The target is mitochondrial monothiol glutaredoxin-5 from saccharomyceta.

Target sequence: MFSRTAFSALAGQALRPRRNPLLSPRFAQLQKSFLSTETRQAIDKAVASAPVVLFMKGTPETPQCGFSRASIQILGLQGVNPEKFTAFNVLEDEELRAGIKEYSEWPTIPQLYVNKEFVGGTDIMMSMHQDGSLAKLLEEQDVLVPAEGESDGSSSS
Starting binder sequence: QLEDEINMIVYYVFIQGWKIFLKIYKENADEDDEGITEDDLEDIFDELMKEPMKKLKKFLRKLLQ

Computed backbone of the complex, before any changes:
């Protein structure tokens, strides 16, 4: 059975001795479940930064998990306009990774937002891709590449 | 295009496998799993499925070429 050894190694550098551990256990528990104001504001800005926003593990060029790779491929097949798309790599910031799950009330990564509205994770994206509703949503929001030409890298340049 | 179709089949199987894995985990993980998030389970599942999905992809390439 594979373990979460990578998380264990990183967790050893989590919040070092802060004055907060000297407080009552109840206060520490409340702190653990609270999304900081700074984190919420940053996520608000990230969600608003483009019409299509994906929180993922890795980058669109180098997805770091199968779920994120599937989500990026779905968006690519749909023809999402790169000028209207931004991805955030949650592996670069553990507070973002934990915060986005609390922000959306969705427990997994990736998470897709379209015009600031949470759409879903990879399972929902796959289902919507297959039944055509994702294509409808993206077309209605005017976030697809223009239909007249293959403007997405049909030649290598 | 064929490679895109192969990838989408592989991802579909991967996602269905995840749904089954998560369902089994939740049915067998009683009250003592509060330290393990679904996101952590995704990482475990992703690692577990790396080799099977790679083999599936190779198989599909041979089948569909």
């Amino acid at each position: 059975m594979f373990s979460r050894t990578a998380f264990s190694a990183l967790a050893g550098q989590a919040l070092r001795p802060r004055r907060n551990p000297l407080l009552s256990p109840r206060f520490a528990q409340l702190q653990k479940s609270f999304l900081s104001t700074e984190t919420r504001q940053a996520i608000d800005k990230a969600v608003a930064s483009a019409p299509v926003v994906l929180f993922m593990k890795g980058t669109p060029e180098t997805p770091q998990c199968g779920f994120s790779r599937a989500s990026i491929q779905i968006l690519g097949l749909q023809g999402v306009n790169p000028e209207k798309f931004t991805a955030f790599n949650v592996l670069e910031d553990e507070e973002l990774r934990a915060g986005i799950k609390e922000y959306s009330e969705w427990p997994t990564i990736p998470q897709l937002y379209v015009n600031k509205e949470f759409v879903g994770g990879t399972d929902i994206m796959m289902s919507m891709h297959q039944d055509g509703s994702l294509a409808k949503l993206l077309e209605e929001q005017d976030v697809l590449v223009p239909a007249e030409g293959e403007s997405d890298g049909s030649s290598s340049s | 295009q064929l490679e895109d179709e192969i990838n989408m089949i592989v991802y579909y199987v991967f996602i269905q496998g995840w749904k089954i894995f998560l369902k089994i985990y939740k049915e067998n993980a009683d009250e003592d799993d509060e330290g393990i998030t679904e996101d952590d389970l995704e990482d475990i599942f992703d690692e577990l499925m790396k080799e099977p999905m790679k083999k599936l992809k190779k198989f599909l390439r041979k089948l569909l070429q």

No assay stands behind this note: the structures are computed, and every effect on binding is a model's prediction.

## Mutant 1: positions 15, 19, 36 and 43

The starting binder is the first reference. As a variant of it, isoleucine 15 to valine, lysine 19 to glutamine, isoleucine 36 to threonine and aspartate 43 to serine together give a far weaker predicted binder of the target, so the reference stays. In the reference, Ile15 on helix 1 touches the target's Thr122, Asp123 and Met126, and Lys19 lies against Asp123. Asp43 on helix 2 forms salt bridges with the target's Lys57 and Arg97, while Ile36, in the loop, has no steady contact. The model places the mutant too uncertainly for its new contacts to be read. Serine carries no charge, so losing the salt bridges at position 43 is a likely contributor, though the four mutations are not separated.

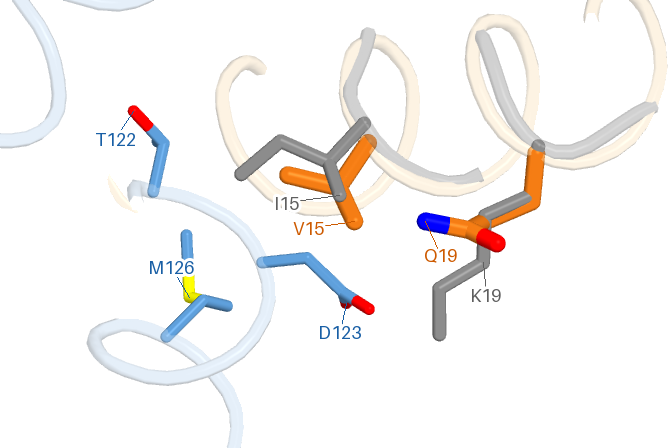
Close-up of isoleucine 15 to valine and lysine 19 to glutamine, laid onto the earlier pose, with the old side chains in gray, the new in orange and the target's Thr122, Asp123 and Met126 in blue. Throughout, dashed lines are the polar contacts of just the one model drawn; the description keeps to bonds found in a majority of the models.

## Mutant 2: positions 14 and 36

Summary for phenylalanine 14 to tyrosine with isoleucine 36 to leucine: a large predicted setback, and the reference is unchanged. Phe14 on helix 1 rests on the target's Gly66 and Phe67, and Tyr14 keeps both contacts. Residue 36 in the loop has no steady contact with the target before or after. The listed contacts therefore do not explain the result. One possibility is that the hydroxyl tyrosine adds is poorly accommodated in this spot.

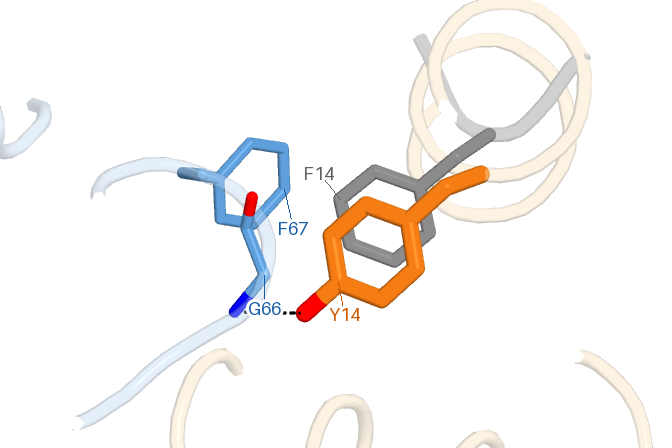
Close-up of phenylalanine 14 to tyrosine beside the target's Gly66 and Phe67.

## Mutant 3: positions 14, 15, 19 and 40

Phenylalanine 14 to leucine, isoleucine 15 to phenylalanine, lysine 19 to leucine and aspartate 40 to tyrosine are, in combination, predicted to be highly unfavorable for binding. The reference is kept. The first three sit on helix 1, where Phe14 meets the target's Gly66 and Phe67, Ile15 meets Thr122, Asp123 and Met126, and Lys19 meets Asp123. Asp40, on helix 2, makes only marginal contact with the target's Arg97. No trustworthy pose emerges for the mutant. Leucine 19 has no positive charge to offer Asp123, which may be part of the loss, but no single mutation can be blamed.

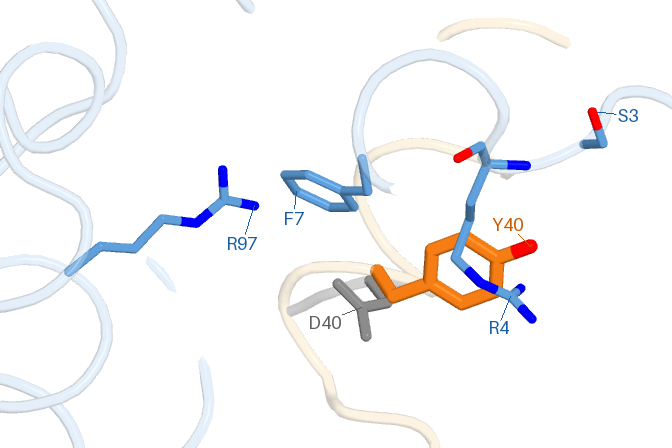
Close-up of aspartate 40 to tyrosine, laid onto the earlier pose, with the target's Ser3, Arg4, Phe7 and Arg97.

## Mutant 4: positions 18 and 47

One would expect the variant with tryptophan 18 to phenylalanine and glutamate 47 to lysine to bind the target more tightly than the reference, and it becomes the new reference. Trp18 on helix 1 lies against the target's Phe67, and the smaller Phe18 does the same. Residue 47 on helix 2 has no steady contact in either form. Nearby, the binder's Ile15 gains contact with Phe67, while Met8 gains Gln73 and loses His129. The smaller ring perhaps lets its neighbors settle closer, but the predicted gain belongs to the pair of mutations, not demonstrably to either one.

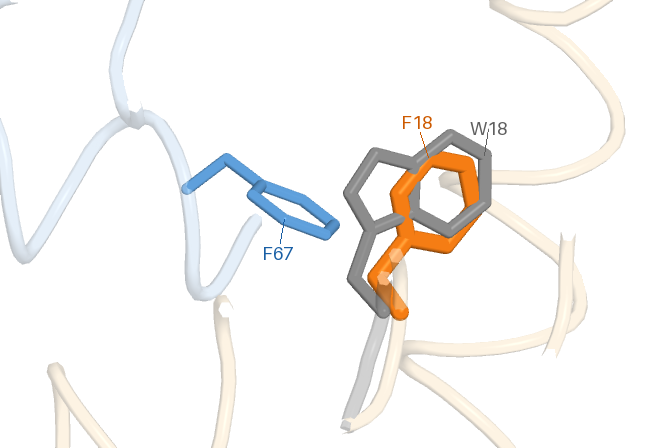
Close-up of tryptophan 18 to phenylalanine against the target's Phe67.

## Mutant 5: positions 7, 14, 43 and 45

Were the binder to take on asparagine 7 to serine, phenylalanine 14 to leucine, aspartate 43 to leucine and phenylalanine 45 to leucine, the predicted result would be a severe loss of binding. The reference remains in place. Asn7 on helix 1 touches the target's Gln73, and Phe14 touches Gly66 and Phe67. On helix 2, Asp43 bridges to Lys57 and Arg97, and Phe45 rests on Phe67. The model finds no pose it can stand behind for the mutant. Leucine 43 sets a nonpolar side chain before two positive charges, a plausible source of some of the loss.

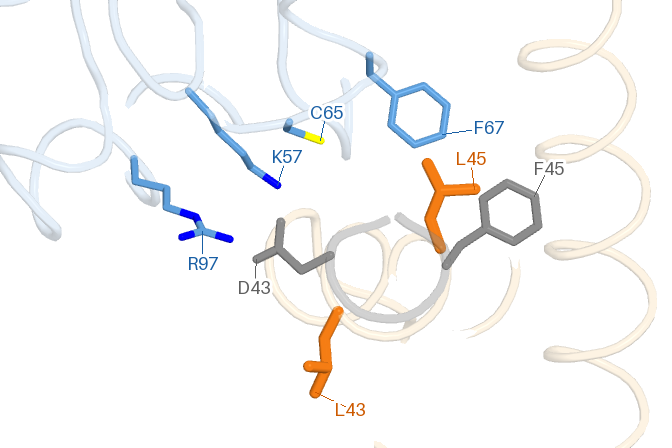
Close-up of aspartate 43 to leucine and phenylalanine 45 to leucine, laid onto the earlier pose, with the target's Lys57, Cys65, Phe67 and Arg97.

## Mutant 6: positions 35, 38, 42 and 45

Variant glycine 35 to lysine, glutamate 38 to aspartate, glutamate 42 to methionine and phenylalanine 45 to tyrosine, scored against the target: essentially no predicted change in affinity. It does not replace the reference. Loop residue 35 has no steady contact in either form. On helix 2, Asp38 keeps only a slight hold on the target's Pro107 and Thr108, where Glu38 sat firmly. Met42 still meets Phe67 and Thr108, and Tyr45 still meets Phe67. Tyrosine keeps the aromatic ring of phenylalanine, which probably helps position 45 tolerate the swap.

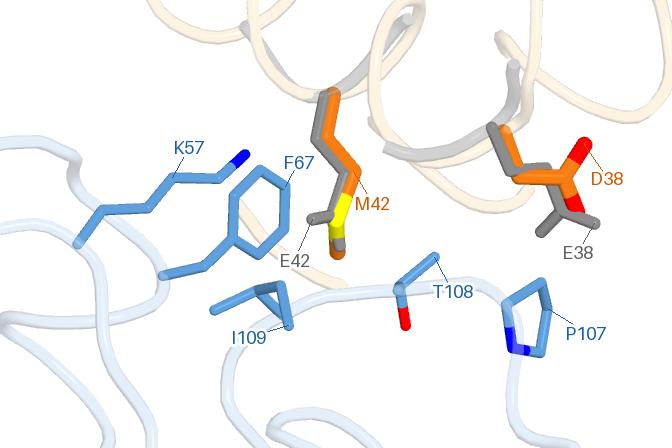
Close-up of glutamate 42 to methionine and glutamate 38 to aspartate near the target's Lys57, Phe67, Pro107, Thr108 and Ile109.

## Mutant 7: positions 39 and 45

As a variant of the reference, aspartate 39 to glutamate with phenylalanine 45 to leucine is predicted to be a far weaker binder of the target, and it is not carried forward. Asp39 on helix 2 forms salt bridges with the target's Lys57, Arg97 and Lys101; Phe45 lies against Phe67. The mutant's pose is too doubtful to show what replaces these contacts. Glutamate keeps the negative charge but is longer, so the cluster may be sensitive to side-chain length. Leucine 45, which lacks a ring, could equally be responsible.

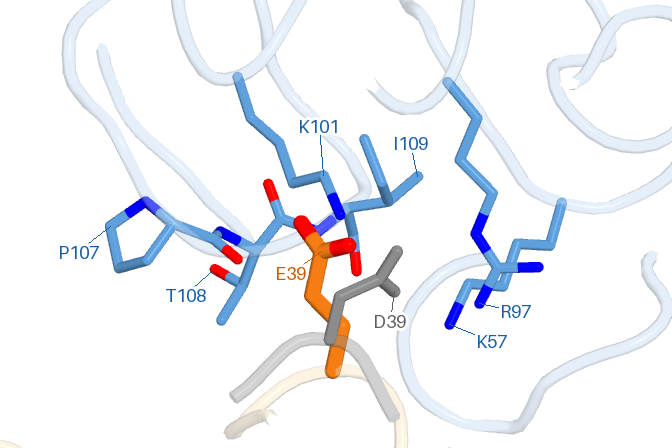
Close-up of aspartate 39 to glutamate, laid onto the earlier pose, with the target's Lys57, Arg97, Lys101, Pro107, Thr108 and Ile109.

## Mutant 8: positions 43 and 46

Summary for aspartate 43 to asparagine with aspartate 46 to methionine: a large predicted setback that leaves the reference as it was. Both residues are on helix 2. Asp43 holds the target's Lys57 and Arg97 by salt bridges, and Asp46 touches Cys65 while its side chain hydrogen-bonds to the backbone of Gly66. The mutant yields no dependable pose. Asparagine is close to aspartate in size but neutral, so the missing charge at position 43 is a reasonable suspect, alongside the change at 46.

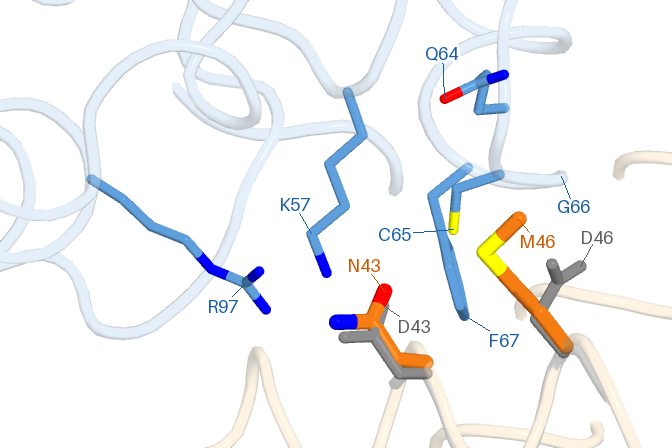
Close-up of aspartate 43 to asparagine and aspartate 46 to methionine, laid onto the earlier pose, with the target's Lys57, Gln64, Cys65, Gly66, Phe67 and Arg97.

## Mutant 9: positions 18 and 45

Phenylalanine 18 to tryptophan with phenylalanine 45 to tyrosine is predicted to be about neutral for binding, and the reference stands. Both new side chains keep their contact with the target's Phe67. Elsewhere, the binder's Met8 loses Gln73 and Ile15 loses Phe67, the same two contacts gained in mutant 4, yet the prediction hardly moves. An aromatic ring remains at both positions, which may be what matters most here.

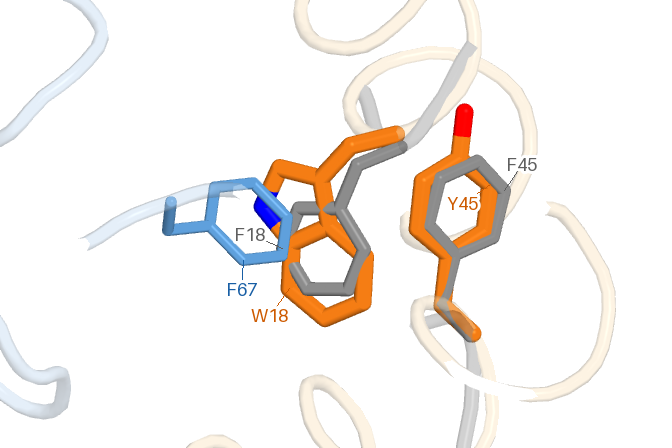
Close-up of phenylalanine 18 to tryptophan and phenylalanine 45 to tyrosine around the target's Phe67.

## Mutant 10: positions 8 and 11

One would expect the variant with methionine 8 to leucine and tyrosine 11 to glutamine to bind the target more weakly than the reference, which is retained. On helix 1, Met8 touches the target's Gln73, Ile74 and Leu77; Leu8 keeps Leu77, gains Met126 and gives up the other two. Gln11 preserves Tyr11's contact with Ala70 and its hydrogen bond to Gln73, but loses Arg69. The binder's Asp4 also loses its hydrogen bond to Gln73. The smaller contact set probably accounts for some of the predicted loss, without showing which mutation costs more.

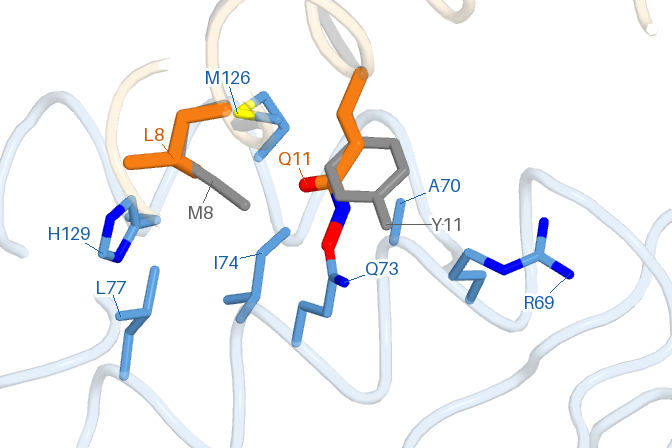
Close-up of tyrosine 11 to glutamine and methionine 8 to leucine, with the target's Arg69, Ala70, Gln73, Ile74, Leu77, Met126 and His129.

## Mutant 11: positions 4 and 39

Were the binder to take on aspartate 4 to serine and aspartate 39 to asparagine, the predicted result would be a severe loss of binding. The reference does not change. Asp4, near the start of helix 1, hydrogen-bonds to the target's Gln73 and touches Leu77. Asp39 on helix 2 bridges to Lys57, Arg97 and Lys101. The mutant's placement is unreliable, so its contacts stay unknown. Asparagine cannot form salt bridges, and facing three positive residues without a charge is likely to be costly.

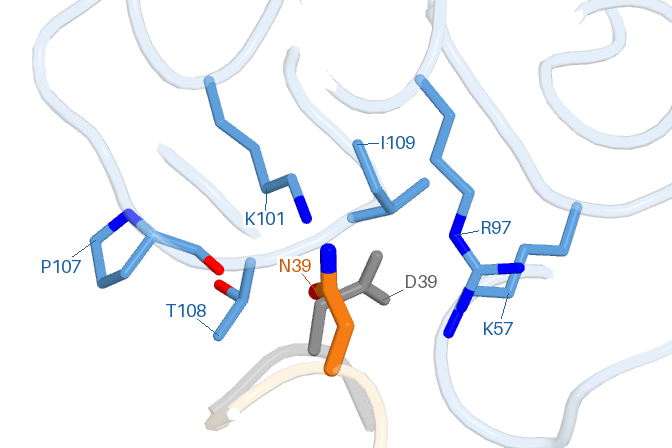
Close-up of aspartate 39 to asparagine, laid onto the earlier pose, with the target's Lys57, Arg97, Lys101, Pro107, Thr108 and Ile109.

## Mutant 12: positions 7 and 46

Variant asparagine 7 to isoleucine with aspartate 46 to glutamate, scored against the target: a large predicted loss in affinity, with the reference kept. Asn7 on helix 1 touches the target's Gln73. Asp46 on helix 2 touches Cys65 and hydrogen-bonds through its side chain to the backbone of Gly66. The model is not sure where the mutant sits. Glutamate retains the charge but is longer, so it may fit less well beside Gly66; isoleucine 7 may contribute too.

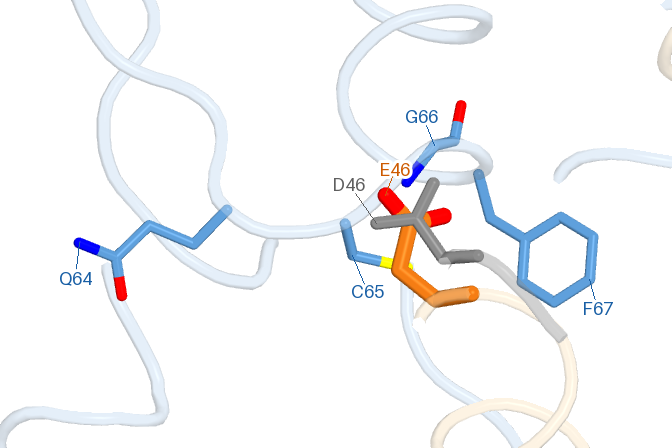
Close-up of aspartate 46 to glutamate near the target's Gln64, Cys65, Gly66 and Phe67.

## Mutant 13: positions 11, 14, 38 and 42

As a variant of the reference, tyrosine 11 to alanine, phenylalanine 14 to leucine, glutamate 38 to aspartate and glutamate 42 to methionine together make a stronger predicted binder of the target, and the set becomes the new reference. Ala11 keeps only Ala70 of Tyr11's contacts, and Asp4 loses its hydrogen bond to Gln73. Leu14 still meets Gly66 and Phe67, Met42 still meets Phe67 and Thr108, and Asp38 keeps Pro107 but not Thr108. On the binder's helix 2, Asp39 gains Thr108 and Asp46 gains Phe67. Methionine's uncharged side chain may suit Phe67 better than glutamate's, but the gain is shared among four mutations.

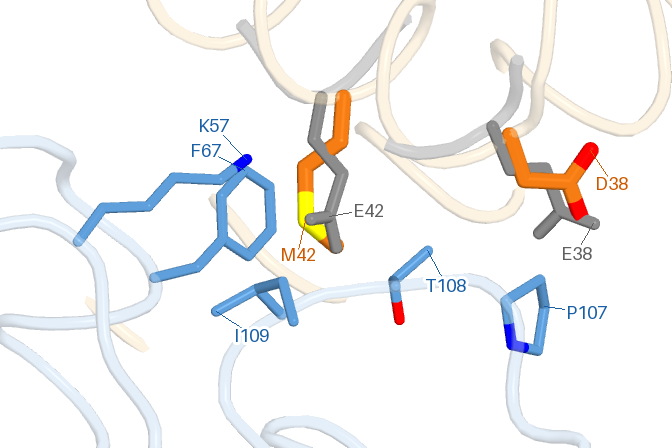
Close-up of glutamate 42 to methionine and glutamate 38 to aspartate, with the target's Lys57, Phe67, Pro107, Thr108 and Ile109.

## Mutant 14: positions 11, 14, 43 and 46

Summary for alanine 11 to valine, leucine 14 to tyrosine, aspartate 43 to glutamine and aspartate 46 to tyrosine: a large predicted setback, so the reference holds. Ala11 touches the target's Ala70, and Leu14 touches Gly66 and Phe67. Asp43 bridges to Lys57 and Arg97; Asp46 meets Cys65 and Phe67 and hydrogen-bonds to the backbone of Gly66. No pose for the mutant is credible enough to compare. Both aspartates give way to uncharged side chains, which probably hurts, though the changes on helix 1 may add to it.

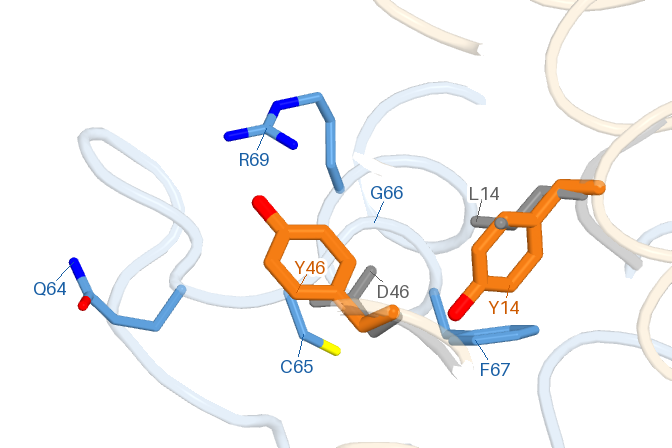
Close-up of aspartate 46 to tyrosine and leucine 14 to tyrosine, laid onto the earlier pose, with the target's Gln64, Cys65, Gly66, Phe67 and Arg69.

## Mutant 15: positions 11, 12, 15 and 39

Alanine 11 to isoleucine, tyrosine 12 to asparagine, isoleucine 15 to arginine and aspartate 39 to serine are together predicted to be highly unfavorable for binding, and none is carried forward. On helix 1, Ala11 touches the target's Ala70, Tyr12 touches Met126 and Gln130, and Ile15 touches Phe67, Thr122, Asp123 and Met126. Asp39 on helix 2 bridges to Lys57, Arg97 and Lys101. The mutant's pose cannot be relied on. Serine 39 is neutral and cannot replace those salt bridges, a probable but not isolated cause.

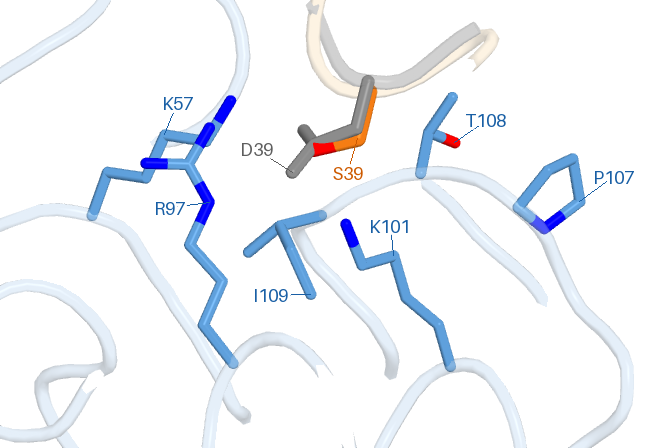
Close-up of aspartate 39 to serine, laid onto the earlier pose, with the target's Lys57, Arg97, Lys101, Pro107, Thr108 and Ile109.

## Mutant 16: positions 11, 14, 15 and 18

One would expect the variant with alanine 11 to aspartate, leucine 14 to phenylalanine, isoleucine 15 to methionine and phenylalanine 18 to leucine to bind the target much more weakly than the reference, which stays. All four positions, on helix 1, keep their earlier contacts, and Asp11 even adds a salt bridge with the target's Arg69. Elsewhere, the binder's Met8 loses Gln73, Lys19 loses Asp123 and Asp46 loses Phe67. These losses explain the size of the drop only in part. Leucine 18 also lacks the aromatic ring that phenylalanine and tryptophan bring to Phe67, which may matter.

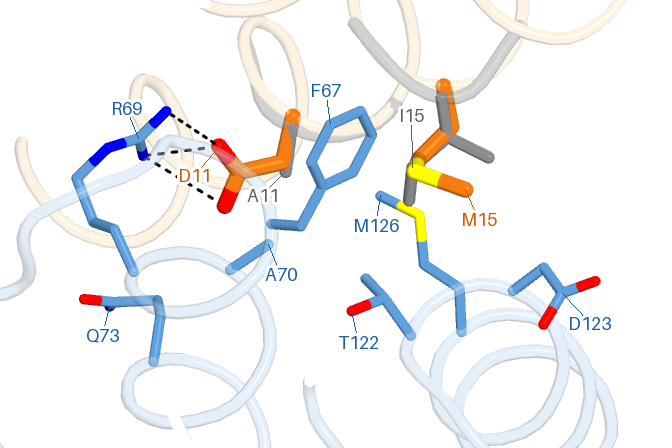
Close-up of isoleucine 15 to methionine and alanine 11 to aspartate, with the old binder laid onto the new pose and the target's Phe67, Arg69, Ala70, Gln73, Thr122, Asp123 and Met126.

## The best design

The best design is mutant 13, which also carries Phe18 and Lys47 from mutant 4. It is predicted to bind far better than the starting binder, and its modelled interface is confident.

Final binder sequence: QLEDEINMIVAYVLIQGFKIFLKIYKENADEDDEGITDDDLMDIFDKLMKEPMKKLKKFLRKLLQ

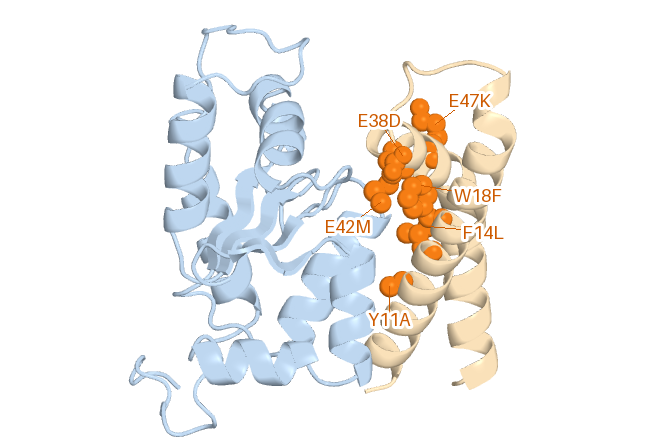
The whole final complex, with the target in pale blue, the binder in pale orange and the side chains that differ from the start as orange spheres.

## What this target wants from a binder

The predictions favor acidic side chains on helix 2. Aspartates 39 and 43 face the target's Lys57 and Arg97, with Lys101 also near 39, and Asp46 reaches the Gly66 backbone. Every replacement tried at these three positions accompanies a large predicted loss, including glutamate at 39 and 46, though always alongside other mutations.

Around the target's Phe67, the predictions favor an aromatic ring at 18 and 45: phenylalanine, tryptophan or tyrosine is tolerated, while leucine appears only in mutants that fare badly. Position 14 accepts leucine in the best design, but tyrosine there is best avoided. Methionine serves well at 42.

On the rest of helix 1, isoleucine 15 is best kept, since valine, phenylalanine, arginine and methionine all appear in much weaker predicted binders. Alanine suits position 11 in the best design, whereas glutamine, valine, isoleucine and aspartate all accompany losses. Methionine 8, asparagine 7 and lysine 19 are also safer left alone. Because nearly all these mutations came in groups, each preference is a lead to test singly, not a settled rule.